Mutating a nanobody against ParE

The target is the bacterial plasmid stabilization protein ParE: MAYSIEYTDSAIEDIAYFTKYERGLIVTAIETQLTHEPLREVRNRKPMEPNALARWEVRVGKYRIFYDVEVSDRVVLVKAVGWKEHHRLYIRGKEYIL

The starting nanobody, numbered sequentially rather than by an antibody scheme, is: QVQLVESGGGLVQAGGSLRLSCVVSGSSFRLYEFGWYRQAPGKQRELVAAINVLGSTTYVDSVKGRFTISKDNAKKTVYLQMNSLKPEDTADYFCNLEKLYTDEPPVWGQGTQVTVSS

Folding the sequences together gives this model.
């Protein structure tokens, strides 16, 4: 029933950009929110319009976690992690245009 | 709860090789930094090799060129390939991990004994 959580190299680099405190908030949220129902659409977890980052996003405060789901293997693949500030998305300190 | 289990130790003649394995339970393997340590009787535990989240490695001088640390993310396993073993490599070998995202103390395995006979 539970999904395993995996990370791309790029997502590891994204996470490493945050402070240790912020990394703790982000990783806890990934594990608590994506382990069981990663494809359930709720207020803070939604499918995305076609883009180069991922098929799904989950919002955790200002943080944005972008992921794909492989249902047959029960894997959540975290592909990017950023934050929103004044309606703009940043990844590793640079604005990213979806 | 993250746990580590080492294996692959044993008795080997000088000049021989062993490969130690450290199997990690847990969902965030990619976010861990790993180390292999060793401790001979009556001596302090010393770092042997380490690997960070991006795969960059470090070694103590006495093992450079002989030992290689590596990891397999899919198998959630950390390895120590030990070649050209010497009697002075005889020790209990321990793996540990530190989480990139917390200040918790390192998690340690139970250890595996390596004995190198002359």
């Amino acid at each position: 029933m539970a999904y395993s959580i995996e990370y791309t190299d790029s997502a590891i680099e994204d996470i490493a950009y945050f402070t240790k405190y912020e990394r703790g908030l982000i990783v806890t949220a990934i594990e608590t929110q994506l382990t069981h129902e990663p494809l359930r659409e709720v207020r803070n977890r939604k499918p995305m319009e076609p883009n180069a980052l991922a098929r799904w996003e989950v919002r955790v405060g200002k943080y944005r976690i972008f992921y794909d789901v492989e249902v047959s293997d029960r894997v959540v693949l975290v592909k990017a992690v950023g934050w929103k500030e004044h309606h703009r998305l940043y990844i590793r300190g640079k604005e990213y245009i979806l | 709860q993250v746990q580590l289990v080492e294996s692959g130790g044993g008795l080997v003649q000088a000049g021989g090789s062993l490969r130690l394995s450290c199997v990690v339970s847990g969902s965030s393997f990619r976010l861990y930094e790993f180390g292999w340590y060793r401790q001979a009787p009556g001596k302090q535990r010393e770092l042997v090799a380490a690997i960070n989240v991006l795969g960059s490695t470090t070694y103590v001088d006495s093992v450079k060129g002989r030992f290689t640390i590596s990891k397999d993310n899919a198998k959630k396993t950390v390895y120590l390939q030990m070649n050209s073993l010497k009697p002075e490599d005889t020790a209990d070998y321990f793996c540990n991990l530190e989480k990139l995202y917390t200040d918790e103390p390192p998690v340690w395995g139970q250890g595996t004994q390596v004995t190198v006979s002359s």

Every structure and binding outcome here comes from prediction, not measurement.

In the binder's CDR3, Y101 rests against target R23 and V27. Is Y101F, which removes its hydroxyl, worth pursuing for binding?

Result: No, it is predicted to bind worse, so the starting design remains the reference, the best design so far. The variant has no reliable pose, which leaves the cause open.

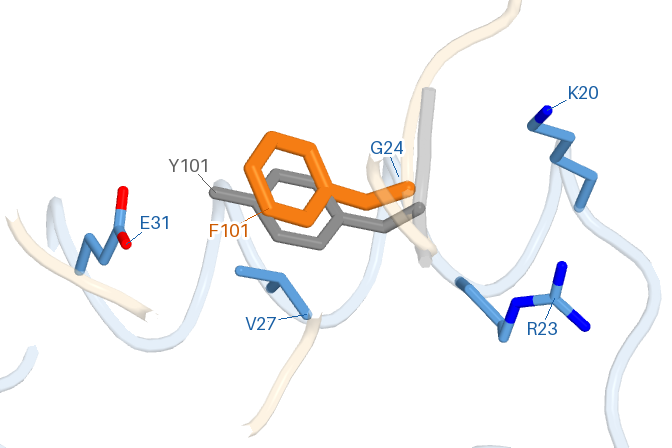
Y101F is shown with the old side chain in gray, the new one in orange, and target residues including R23 and V27 in blue. These views use one predicted model apiece and draw its polar contacts as dashes; some don't hold up in repeat predictions, and the text doesn't count them.

Binder L31, in CDR1, nestles among target Y7, I12, I15 and V27. Binder L100, in CDR3, lies against target R23 and hydrogen-bonds to it through the backbone. How should L31F/L100P rank against the reference?

Result: Far below it in predicted binding, with no dependable pose. A bulkier ring might crowd the hydrophobic patch and proline might distort the loop, but this step cannot separate their effects.

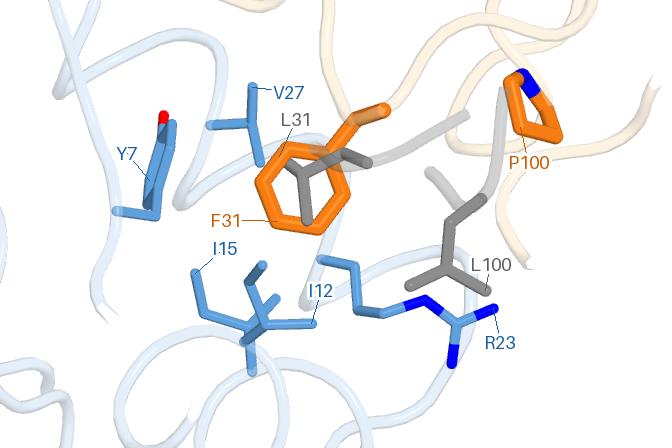
L31F/L100P is shown with target Y7, I12, I15, R23 and V27.

Y101Q replaces the binder's ring against target R23 and V27 with a flexible amide. Does it help, hurt or make no difference?

Result: It hurts predicted binding. Glutamine keeps both contacts, while binder L54 reaches target E13 and the backbone of binder T102 bonds to target K20. However, binder L31 loses touch with target I15. The added contacts may not make up for poorer hydrophobic packing.

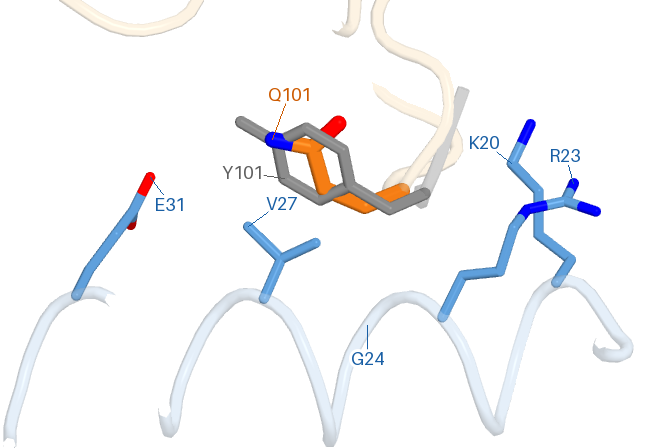
Y101Q appears beside target K20, R23, G24, V27 and E31.

In CDR1, binder R30 forms a salt bridge with target D9, hydrogen-bonds to the backbone of target Y7, and leans on Y7 and I12. Is R30K affinity-enhancing, affinity-reducing or affinity-neutral?

Result: Affinity-reducing, by prediction. No trustworthy pose emerges, but since lysine is also positive, charge alone seems not to be what this position supplies.

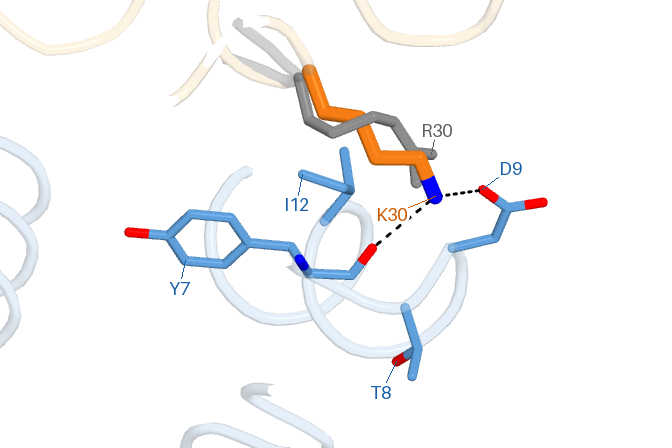
R30K is drawn with target Y7, T8, D9 and I12.

Binder R30 contacts target Y7, D9 and I12, and its neighbor L31 covers target Y7, I12, I15 and V27. How would binding shift with R30Y/L31W?

Result: It is expected to weaken greatly. The binder cannot be placed with confidence. Adjacent large aromatic groups may be hard to fit here, though neither mutation can be blamed individually.

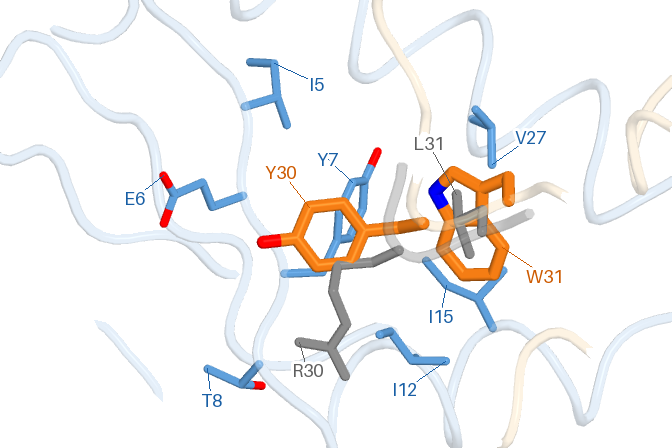
R30Y/L31W is shown near target residues including Y7, I12, I15 and V27.

L31E puts a carboxylate where the binder's leucine meets target Y7, I12, I15 and V27. Is this variant worth pursuing?

Result: No, its computed binding is far worse, and its pose is uncertain. Burying a charge among nonpolar side chains would probably cost it its surrounding water with little in return.

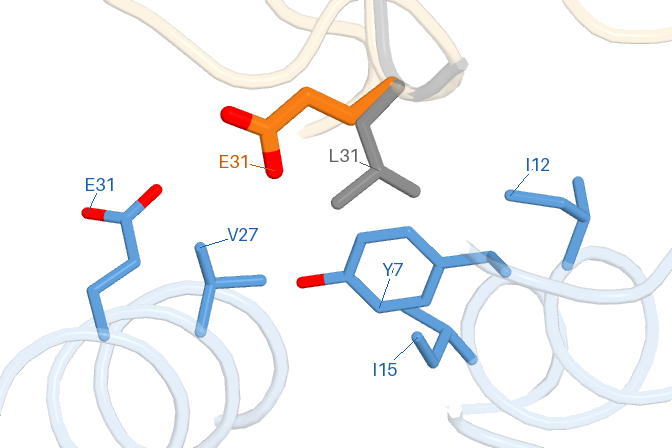
L31E is laid onto the earlier design's pose beside target Y7, I12, I15, V27 and E31.

Binder L100 holds target R23 through packing and a backbone hydrogen bond. Where should L100P alone rank against the reference?

Result: Far below it in predicted binding, without a credible pose. Proline restricts the backbone and lacks an amide hydrogen, so it may disrupt the loop's approach to R23. This mutation could account for the earlier L31F/L100P loss by itself, leaving the effect of L31F unknown.

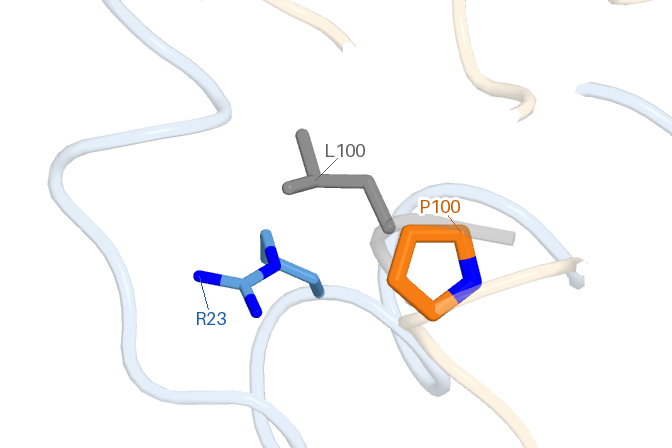
L100P is shown next to target R23.

L100I moves the side-chain branch closer to the backbone at that same binder position, which touches and hydrogen-bonds to target R23. Is it helpful, harmful or neutral?

Result: It helps predicted binding greatly and becomes the reference. Isoleucine keeps both interactions with R23, and binder L54, in CDR2, now meets target E13. Branching near the backbone may steady CDR3 in a favorable shape, although the contacts alone do not explain so large a gain.

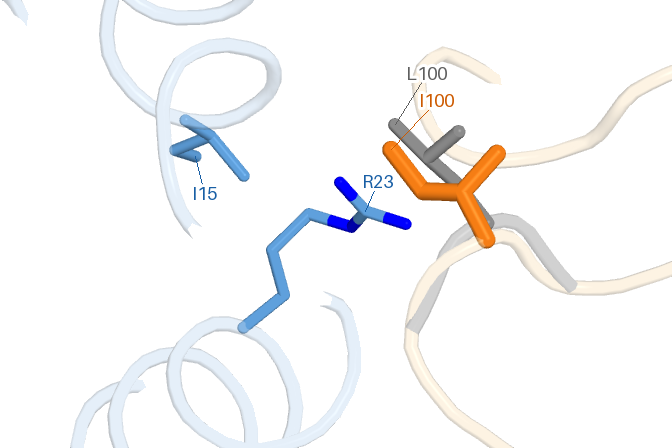
L100I appears with target I15 and R23.

Binder D103, in CDR3, forms a salt bridge with target K20. Should D103Y be classed as affinity-enhancing, affinity-reducing or affinity-neutral?

Result: Affinity-enhancing in the prediction, so it joins L100I in the reference. Tyrosine lies against K20, and the backbone of binder T102 gains a hydrogen bond to that lysine. Lysine offers a hydrocarbon stem as well as a charge, and packing there, with the added bond, may be worth more than the salt bridge.

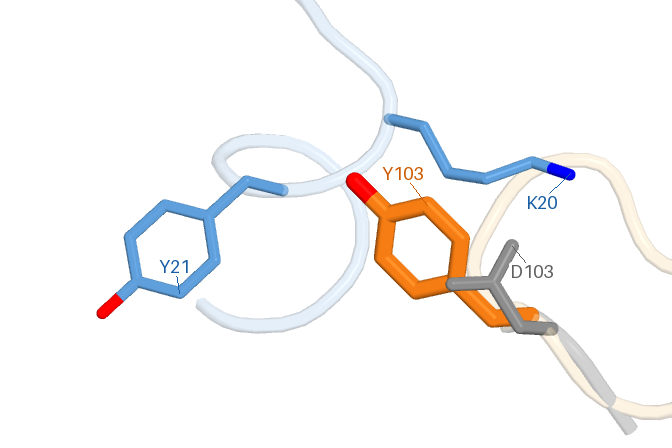
D103Y is drawn beside target K20 and Y21.

At this step, binder R30 bonds to the backbone of target Y7, pairs with D9 and touches I12, while the backbone of binder T102 bonds to target K20. How would binding shift with R30Q/T102S?

Result: It is predicted to strengthen, and both mutations are carried forward. Q30 gives up the salt bridge but keeps the bond to target Y7 and packs against that residue, while S102 only grazes K20. Binder S27 picks up a hydrogen bond to target E31, and binder L54 reaches target I12. The loops may sit better overall, but neither mutation can take the credit alone.

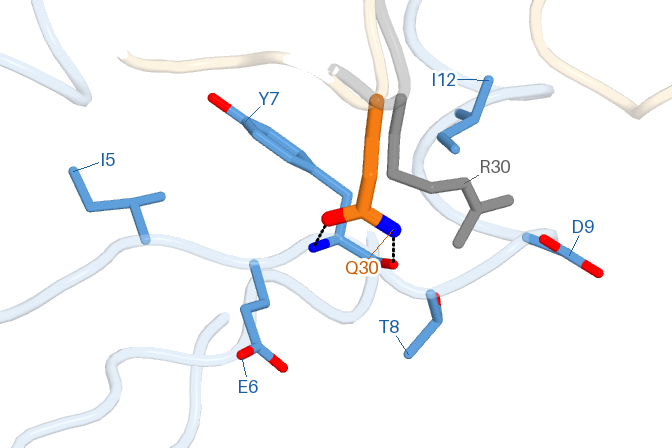
R30Q is shown with target residues including Y7, D9 and I12.

Binder L31 still sits among target Y7, I12, I15 and V27. Is L31R, with its long, positively charged side chain, worth pursuing?

Result: No, it is predicted to bind far worse. The binder adopts a different pose, in which R31 pairs with target D9, bonds to the backbone of Y7 and touches I12. These polar contacts apparently cannot replace leucine's fit in the hydrophobic patch.

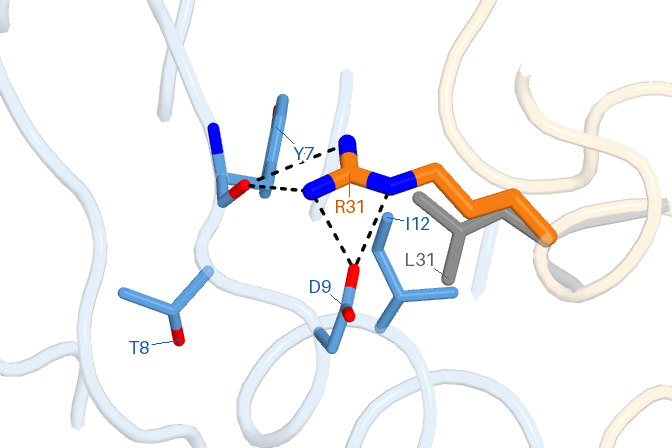
L31R is shown with the old binder laid onto the new pose, near target Y7, T8, D9 and I12.

Binder E104, in CDR3, has no lasting contact with the target. How should the shorter E104D variant rank against the reference?

Result: About level in predicted binding, so the reference keeps E104. Aspartate finds no steady partner either, which probably explains why the change matters little.

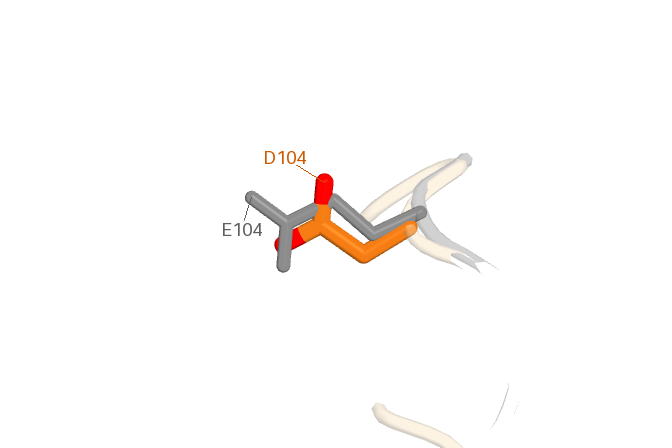
E104D is shown with no target residue close enough to draw.

L31V shortens the binder side chain facing target Y7, I12, I15 and V27 while keeping it hydrophobic. Does it help, hurt or leave binding alone?

Result: It hurts predicted binding badly. Valine retains Y7, I15 and V27 but misses I12, as binder V53 now does too. The hydrogen bonds from binder S27 to target E31 and from binder I100 to target R23 also disappear. In exchange, binder S27 touches target I5, and binder S28 bonds to target Y7 and rests on E31. Leucine's reach seems to matter for seating the whole interface.

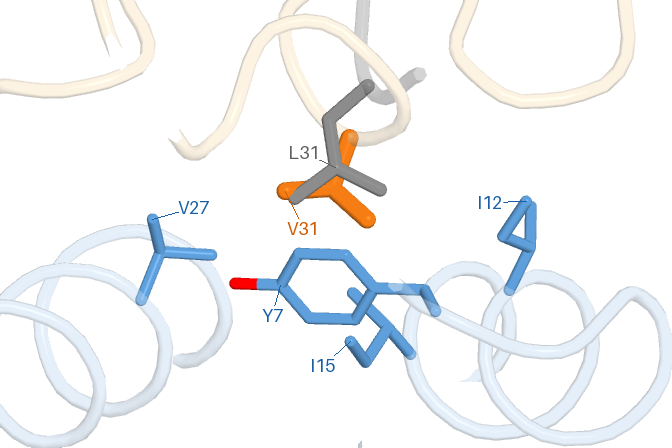
L31V appears among target Y7, I12, I15 and V27.

Binder I100 packs against target R23 and bonds to it through the backbone, while binder S102 just brushes target K20. Is I100F/S102T affinity-enhancing, affinity-reducing or affinity-neutral?

Result: Roughly affinity-neutral as computed, and the reference stands. F100 keeps the R23 interactions and also reaches target I15 and A16, while T102 stays at the fringe of K20. Binder Y101 gains packing and a backbone-to-backbone hydrogen bond with target G24, but binder L31 loses target I15. The gains and the loss may offset each other.

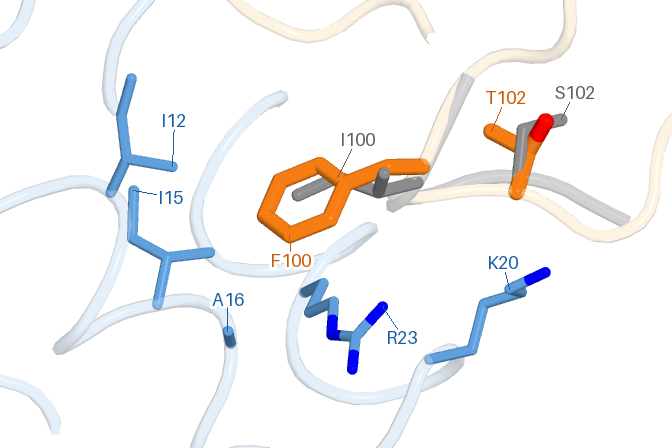
I100F/S102T is drawn with target I12, I15, A16, K20 and R23.

Binder Y103 lies against target K20. How would binding shift if the binder took on Y103R?

Result: It is predicted to stay about the same, so Y103 is retained. Arginine also packs against K20, despite their like charges, while binder I100 loses its packing with target R23. Together with D103Y, this suggests that contact surface matters more here than an opposite charge.

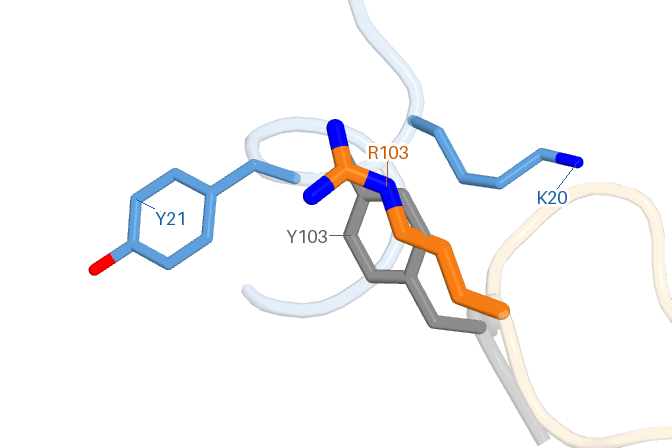
Y103R is shown beside target K20 and Y21.

Binder Y101 still rests against target R23 and V27, now in a design carrying R30Q/L100I/T102S/D103Y. Is Y101F worth pursuing in this setting?

Result: Not for binding, which is predicted to be essentially unchanged, so the reference keeps tyrosine. Phenylalanine makes the same contacts, suggesting that the ring is enough here. Because this mutation hurt the starting design, its effect appears to depend on the rest of the binder.

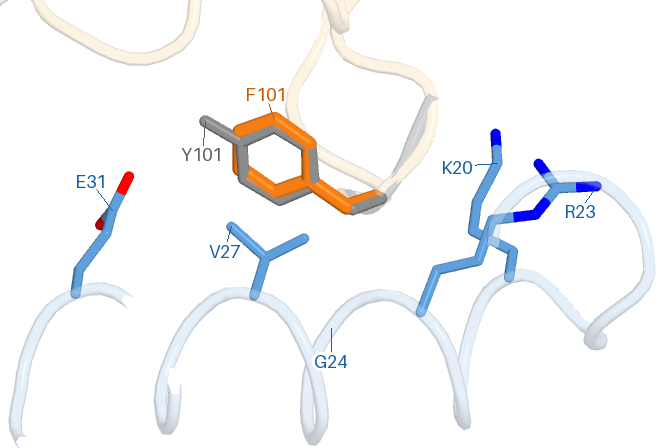
Y101F appears with target K20, R23, G24, V27 and E31.

The best design overall carries R30Q/L100I/T102S/D103Y. It has a confidently modelled interface and is predicted to bind far better than the start. Its sequence is: QVQLVESGGGLVQAGGSLRLSCVVSGSSFQLYEFGWYRQAPGKQRELVAAINVLGSTTYVDSVKGRFTISKDNAKKTVYLQMNSLKPEDTADYFCNLEKIYSYEPPVWGQGTQVTVSS

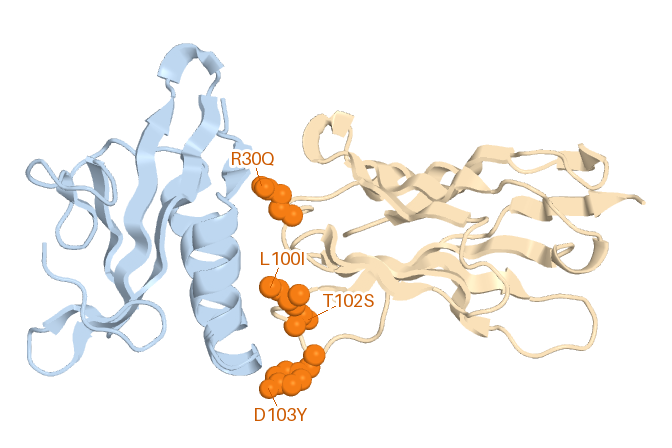
The whole final complex shows the target in pale blue and the binder in pale orange, with the R30Q/L100I/T102S/D103Y side chains as orange spheres.

What does ParE want from a binder? The predictions favor leucine at binder position 31, filling the patch formed by target Y7 on a strand and I12, I15 and V27 on helices. Beside it, they favor glutamine at binder position 30, tested only together with T102S, which bonds to the target backbone at Y7 without needing a salt bridge to D9. Binder S27 and S28 hydrogen-bond to target E31, and binder V53 and L54 pack around target I12, though none of these was varied.

In the binder's CDR3, the predictions favor isoleucine at 100 with its backbone bonded to target R23, and phenylalanine does about as well when paired with S102T. They also favor an aromatic ring at 101 against target R23 and V27, with tyrosine the safer choice, and a large side chain such as tyrosine or arginine at 103 against target K20. Binder position 104 accepts either acidic residue. The changes to avoid in the binder are a charge or the shorter valine at 31, the R30Y/L31W pair, lysine at 30, proline at 100 and glutamine at 101.